A serine in a β-strand lies at the centre of the site on the target, a bacterial PqqD family protein, with tyrosines preceding it and an acidic helix nearby. The binder is a nanobody, and both chains are numbered sequentially, without an antibody numbering scheme.

Target sequence: MKAQEAVVFTDLDDGSAVLLHLDNKFYYSLNESGSFMWQLIEKNDGAMSKEKLVEALCEQFDVSPDQAQSDVSEFIEDLTREGLISVKSDS

Starting nanobody: QVQLQESGGGLVQAGGSLRLSCAASGRIDDNFAMGWFRQAPGKEREFVAAIRWGSGTTNYADSVKGRFTISRDNAKNTVYLQMNSLKPEDTAVYYCAALEFYSSGLGKIYWGQGTQVTVSS

In silico complex, binder last:
């Protein structure tokens, strides 16, 4: 999955952040885990996967694997729906 | 649904002070932060300051640290921005924002209509 280039990330320095989609001018909040996952997706330029995000989330936060799987899936679905990332289909 | 009303903008000379207020008409709880962004002509909207509604933790953009202070009154659902030592580069439309955080990670931002702050040299 790959972050769209037209998205600006603003760190709020308390673990939270804001995204701005430059094409549609919509703004989104990110909580601590959302900001962490976004930065991993952006840093890895298309190499990040749901499985790697779940692993990273469990390592960084006090969250069960089942909760992490649910949160990652919902986060990616939300990002995709809002046009903030692109996800290549696996065949 | 959250609605936000800013007030307190205006014209001030460099070195002067202004205090902005923003009242929320919806429910604000511990899943929110409130704060201020600003947008100068021809630029993107940029972060200024925020306060977490539950903890009271404050954060500031580097460009305003030491000059601006964010505070809140939970009983009035109101956030304040005290702006001191104002510079011409602080000139912008200042937007109140309520950041609603969701547990999955991606949330919403509610915006006020903006209030103009103009700092003359």

All structures and outcomes described here are computed predictions, and none has been checked by experiment.

In the starting design, the binder's CDR3 forms backbone hydrogen bonds with that serine, target S29, and with N31. Its F101 lies over the same stretch, while its L106 sits among target Y28, F75, D78, L79 and L84. From CDR2, R52 and N59 engage target D14, and framework residues cover target L12, V18 and Y27. Each trial is compared with the parent, the best design up to that point, and substitutions always refer to the binder.

The first trial, S104->L/I109->F, is predicted to be strongly deleterious. Within CDR3, position 104 shifts from target E74 to D71, while phenylalanine touches the same strand residues as isoleucine did. Binder G105 loses its backbone bond to target N31, and L106 leaves target F75. The added bulk may displace the loop, although neither substitution can be blamed alone.

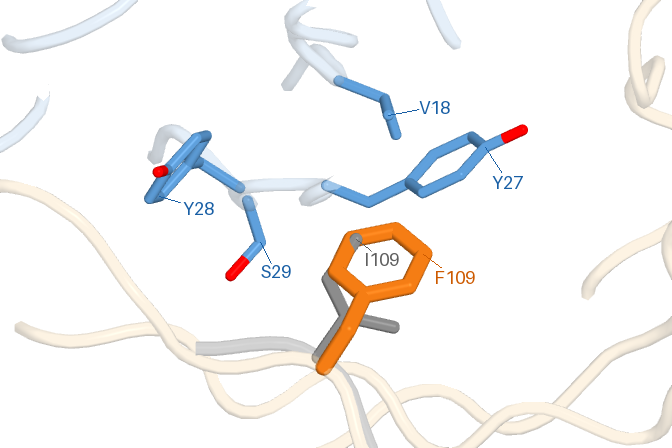
I109->F beside target V18, Y27, Y28 and S29, with the old side chain in gray, the new one in orange and target residues in blue. Dashes in these pictures mark polar contacts in a single prediction; some don't hold up in repeat predictions, and the text doesn't count them.

N59->I/S104->K ranks lower than the parent. The lysine gains a salt bridge to target D71, but isoleucine cannot keep the hydrogen bond that N59 made to target D14. The backbone bond between binder G105 and target N31 also disappears, so these losses may outweigh the new charge pair.

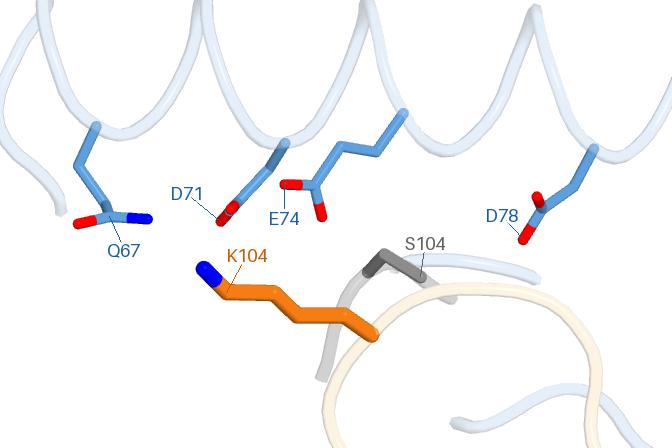
S104->K with target Q67, D71, E74 and D78.

N59->T/Y102->R/K108->S is expected to enhance affinity. Threonine stays against target L12 and D14, exchanging the hydrogen bond to D14 for one to the L12 backbone. In CDR3, arginine keeps the backbone bond to target N31 and adds a salt bridge to D78, despite the like charge of nearby target R81. Serine preserves the backbone bond to target S29. The new polar contacts are plausible sources of the gain, and all three substitutions enter the parent.

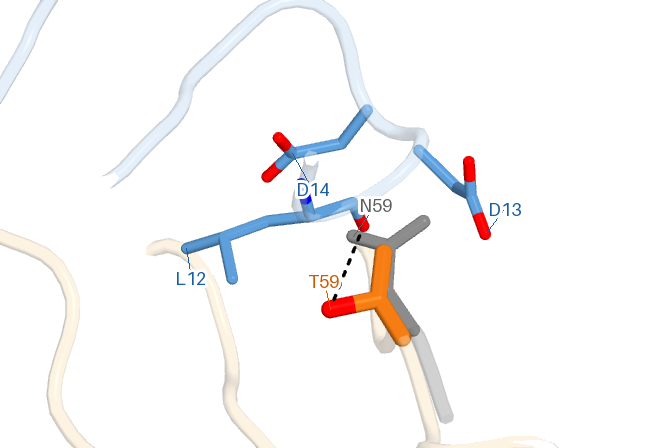
N59->T beside target L12, D13 and D14.

With R52->G/R102->H/S104->N, predicted affinity falls. Glycine gives up the CDR2 salt bridge to target D14, and histidine gives up the one to target D78. The new asparagine hydrogen-bonds to D78, but a neutral partner probably compensates poorly for removing positive charge from so acidic a site.

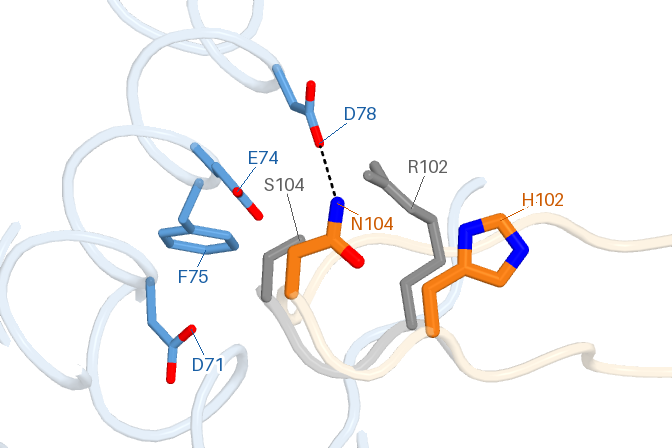
S104->N and R102->H with target D71, E74, F75 and D78.

G105->D/I109->S ranks far lower. Aspartate retains the backbone bond and inserts a side chain among target N31, S33, G34, M37 and F75, bringing its charge close to D71. Serine hydrogen-bonds to the backbone of target Y27 but abandons the packing against V18, Y28 and S29. Both charge repulsion and lost nonpolar cover could contribute.

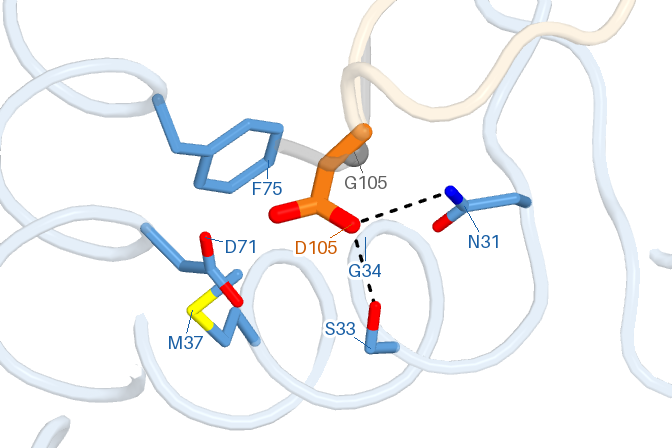
G105->D among target N31, S33, G34, M37, D71 and F75.

A large reduction in affinity is predicted for S104->P/S108->I/I109->P. Position 108 trades its backbone bond to target S29 for packing on Y28, proline 109 no longer reaches target V18 or S29, and proline 104 rests against target D71 and E74. Binder G105 also releases target N31. Proline restricts the backbone and has no amide hydrogen, which may suit this hydrogen-bonded loop poorly.

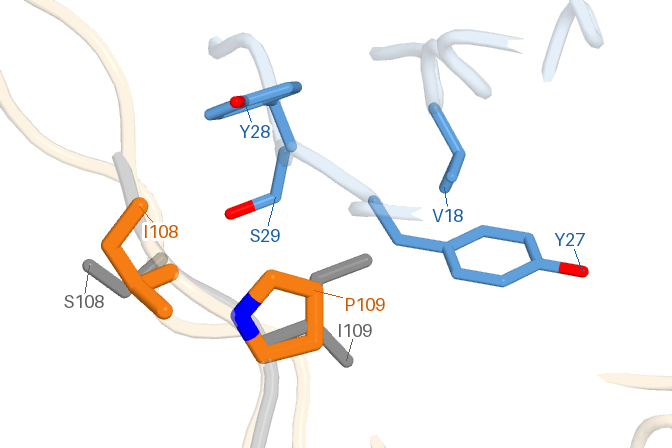
I109->P and S108->I beside target V18, Y27, Y28 and S29.

The trial T59->N/L106->Y/S108->Y is expected to reduce affinity sharply. Asparagine recovers its hydrogen bond to target D14 but loses contact with L12, while tyrosine 108 keeps the backbone bond to target S29. Tyrosine 106 occupies much of the leucine's pocket, though it touches target E82 in place of L84. A large ring with a polar tip may fit there less well, but it is not tested alone.

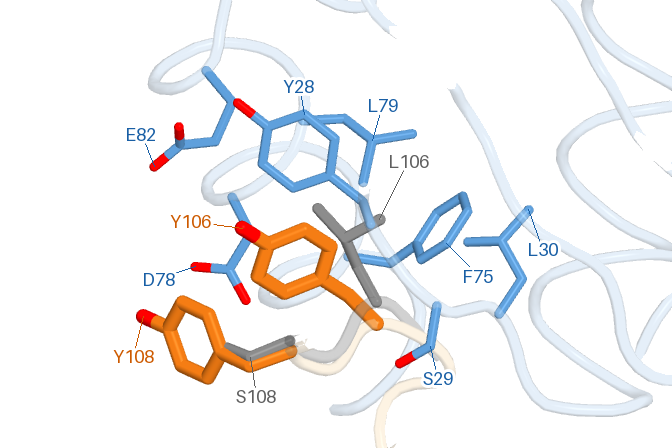
L106->Y and S108->Y with target Y28, S29, L30, F75, D78, L79 and E82.

L99->D/F101->N/G107->D falls far below the parent in the ranking. In the parent, L99 packs on target S29, F101 covers S16 and S29 through N31, and G107 pairs with the S29 backbone. The variant cannot be placed reliably on the target, so its contacts are unknown. Replacing nonpolar groups and adding acids at the centre of the interface is a likely difficulty.

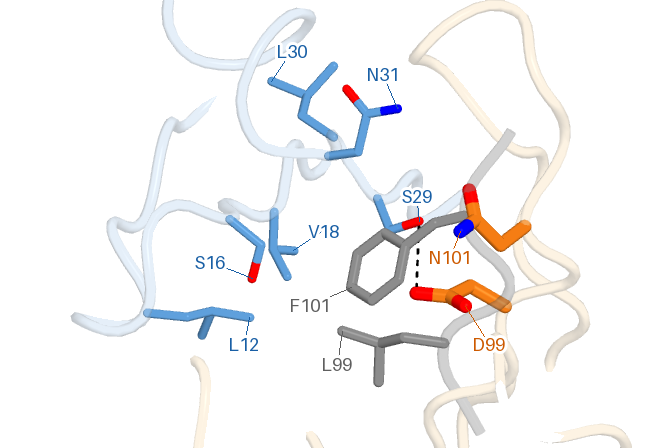
F101->N and L99->D with target L12, S16, V18, S29, L30 and N31.

For S103->D/S108->R/I109->P, the prediction is strongly deleterious. Position 103, previously at the fringe of the interface, gains a backbone bond to target N31. Arginine 108 packs on target F26 and Y28 and pairs with E82, but forfeits the backbone bond to S29. Proline again withdraws from target V18 and S29, and binder R102 loses its bridge to target D78. The peripheral gains apparently cannot offset these losses.

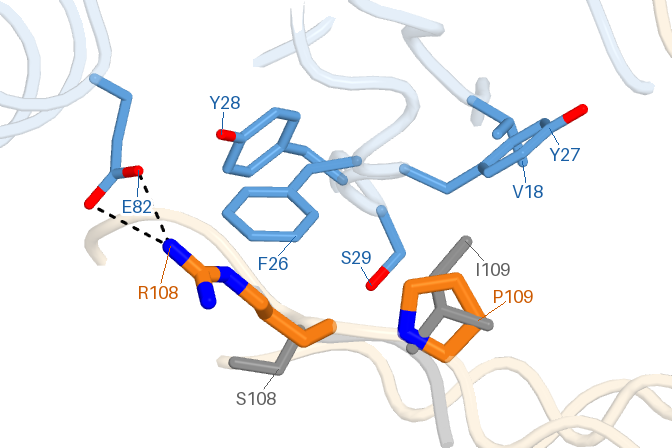
I109->P and S108->R with target V18, F26, Y27, Y28, S29 and E82.

On its own, G105->N is predicted to be highly deleterious. Asparagine keeps the backbone bond to target N31, hydrogen-bonds to N31, S33 and G34, and packs on M37 and F75. Elsewhere, binder R102 loses its bridge to target D78, L99 leaves S29 and T59 stops packing on D14. Since asparagine is neutral, charge cannot be the whole problem at 105. A side chain here probably disturbs the seating of the loop, however many contacts it makes.

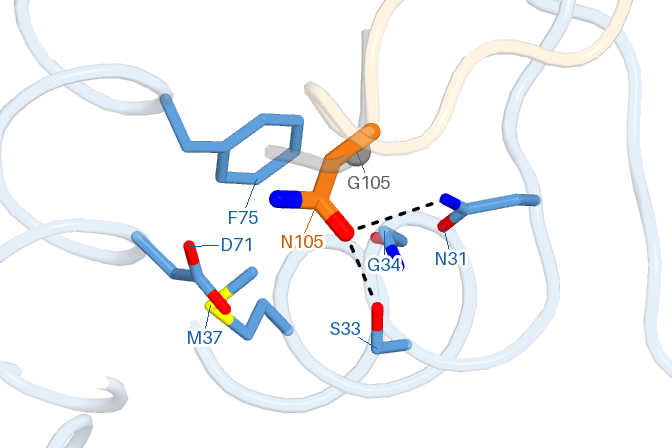
G105->N among target N31, S33, G34, M37, D71 and F75.

S103->R ranks higher than the parent. Serine only grazed target N31, S33 and D71, whereas arginine packs on Q67, forms a salt bridge with D71 and makes a backbone bond to N31. That bond also appeared with aspartate here, so the long, positive side chain is the likelier source of the benefit. It reaches the acidic helix without costing existing contacts, and R103 is carried forward.

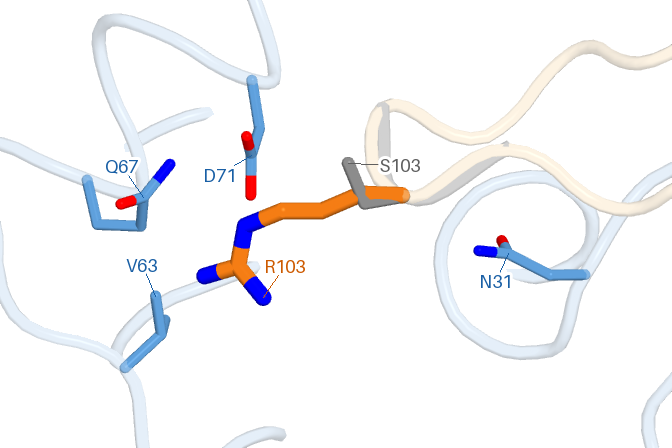
S103->R with target N31, V63, Q67 and D71.

Affinity is expected to drop steeply with L99->F/E100->Y/G107->L. All three original residues meet target S29, L99 by packing and the others through their backbones. No dependable binding arrangement emerges for the variant. Larger side chains may obstruct this close approach, but there are no new contacts from which to judge.

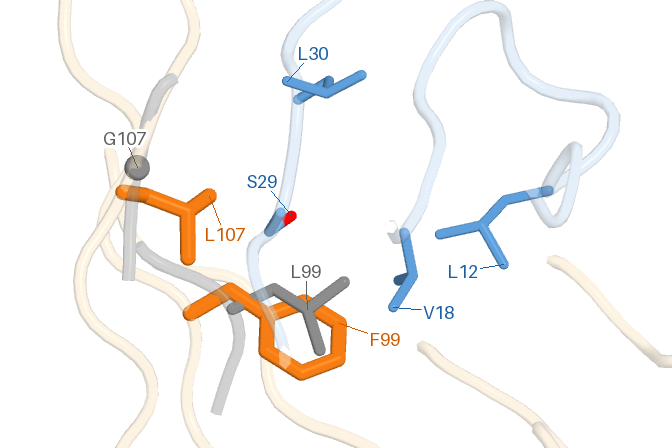
G107->L and L99->F with target L12, V18, S29 and L30.

L106->I/G107->R/S108->G likewise ranks much lower. It alters the pocket-filling leucine and the adjacent residues that bond to target S29, and the resulting complex is too uncertain to interpret. Every replacement of G107, whether acidic, nonpolar or basic, accompanies this outcome. That suggests a need for glycine, although other substitutions are always present.

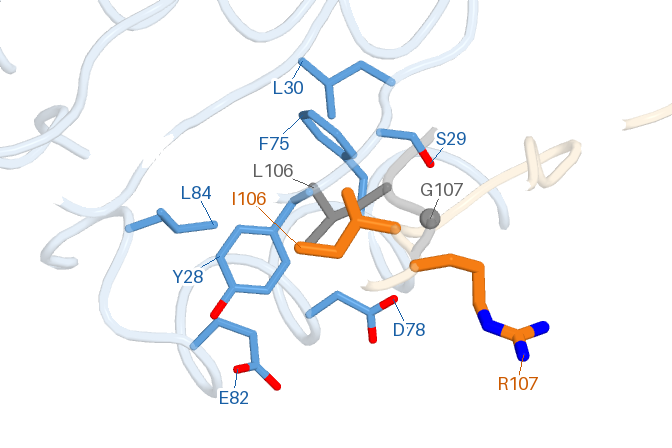
L106->I and G107->R with target Y28, S29, L30, F75, D78, E82 and L84.

The pair A33->S/I109->V is predicted to be beneficial. Position 33, in CDR1, has no persistent target contact before or after. Valine keeps the packing on target Y27, Y28 and S29 but releases V18, which binder L99 now touches, and binder R52 gains a hydrogen bond to the backbone of target D14. A slightly smaller nonpolar residue may let the binder settle better, though an indirect effect of S33 is also possible. Both substitutions join the parent.

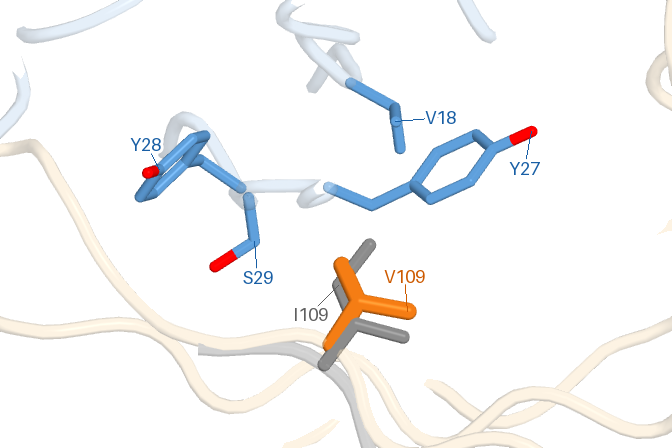
I109->V beside target V18, Y27, Y28 and S29.

L106->R is expected to reduce affinity greatly. Arginine still contacts target Y28, F75 and L79, reaches L30 and forms a salt bridge with D78, but it loses L84, and binder R103 leaves target Q67. The cost of placing a charge in a largely hydrophobic pocket probably exceeds the value of the bridge.

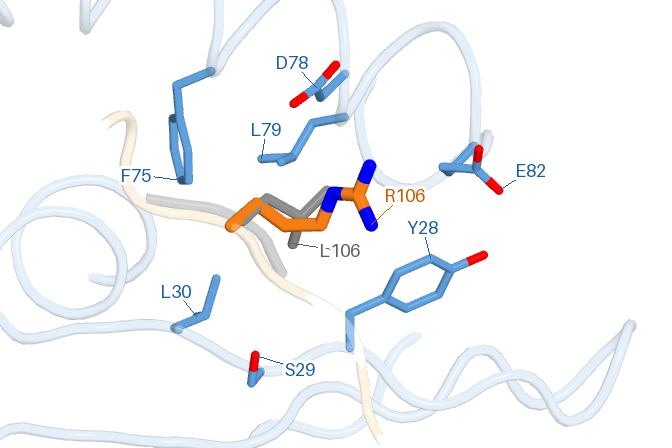
L106->R with target Y28, S29, L30, F75, D78, L79 and E82.

S104->A/G105->E ranks below the parent. Alanine keeps contact with target E74 and adds packing on D71 and a backbone bond to F75. Glutamate, however, loses the backbone bond to target N31 and lies near the like charges of E74 and D78. Binder R102 also releases target N31 and L106 leaves F75, consistent with a displaced loop.

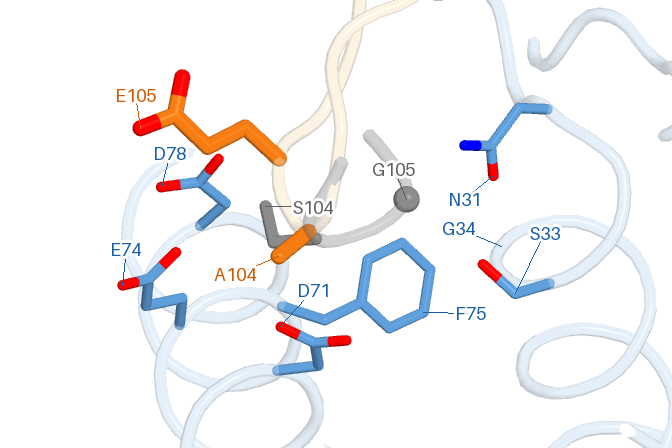
S104->A and G105->E with target N31, S33, G34, D71, E74, F75 and D78.

The best design overall carries A33->S/N59->T/Y102->R/S103->R/K108->S/I109->V. It ranks far higher than the start, and its interface is predicted with confidence. In this complex, binder R102 bridges target E74 as well as D78, and R52 bridges E32 as well as D14.

Final nanobody: QVQLQESGGGLVQAGGSLRLSCAASGRIDDNFSMGWFRQAPGKEREFVAAIRWGSGTTTYADSVKGRFTISRDNAKNTVYLQMNSLKPEDTAVYYCAALEFRRSGLGSVYWGQGTQVTVSS

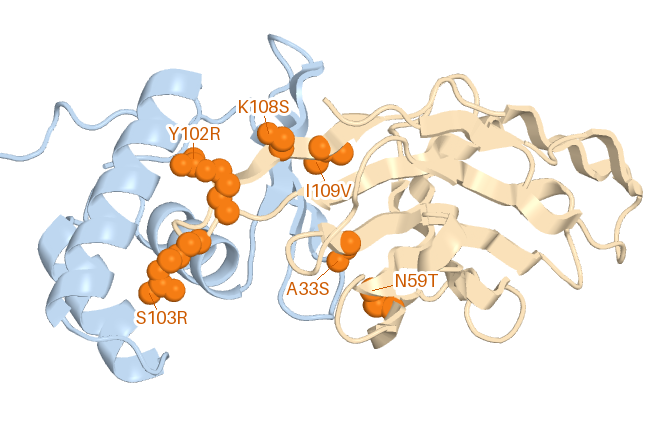
The whole final complex, with the target in pale blue, the binder in pale orange and side chains that differ from the start as orange spheres.

For this target, the predictions favor a CDR3 that preserves its backbone bonds to target S29 and N31, with glycine at binder 105 and probably 107. Leucine is preferred at 106, in the pocket lined by target Y28, F75, L79 and L84, and a compact, branched nonpolar residue such as valine suits 109. The best design also keeps L99 and F101 over the strand and serines at 104 and 108, though these positions are only varied in combination. Around this core, the predictions favor arginines at binder 102 and 103 facing target D71, E74 and D78, with R52 and a hydrogen-bonding T59 at the target's L12 to D14 loop. They argue against charge in the leucine pocket, acids facing the acidic helix, prolines or added bulk along the closely held backbone, and new contacts gained at the expense of that backbone's fit.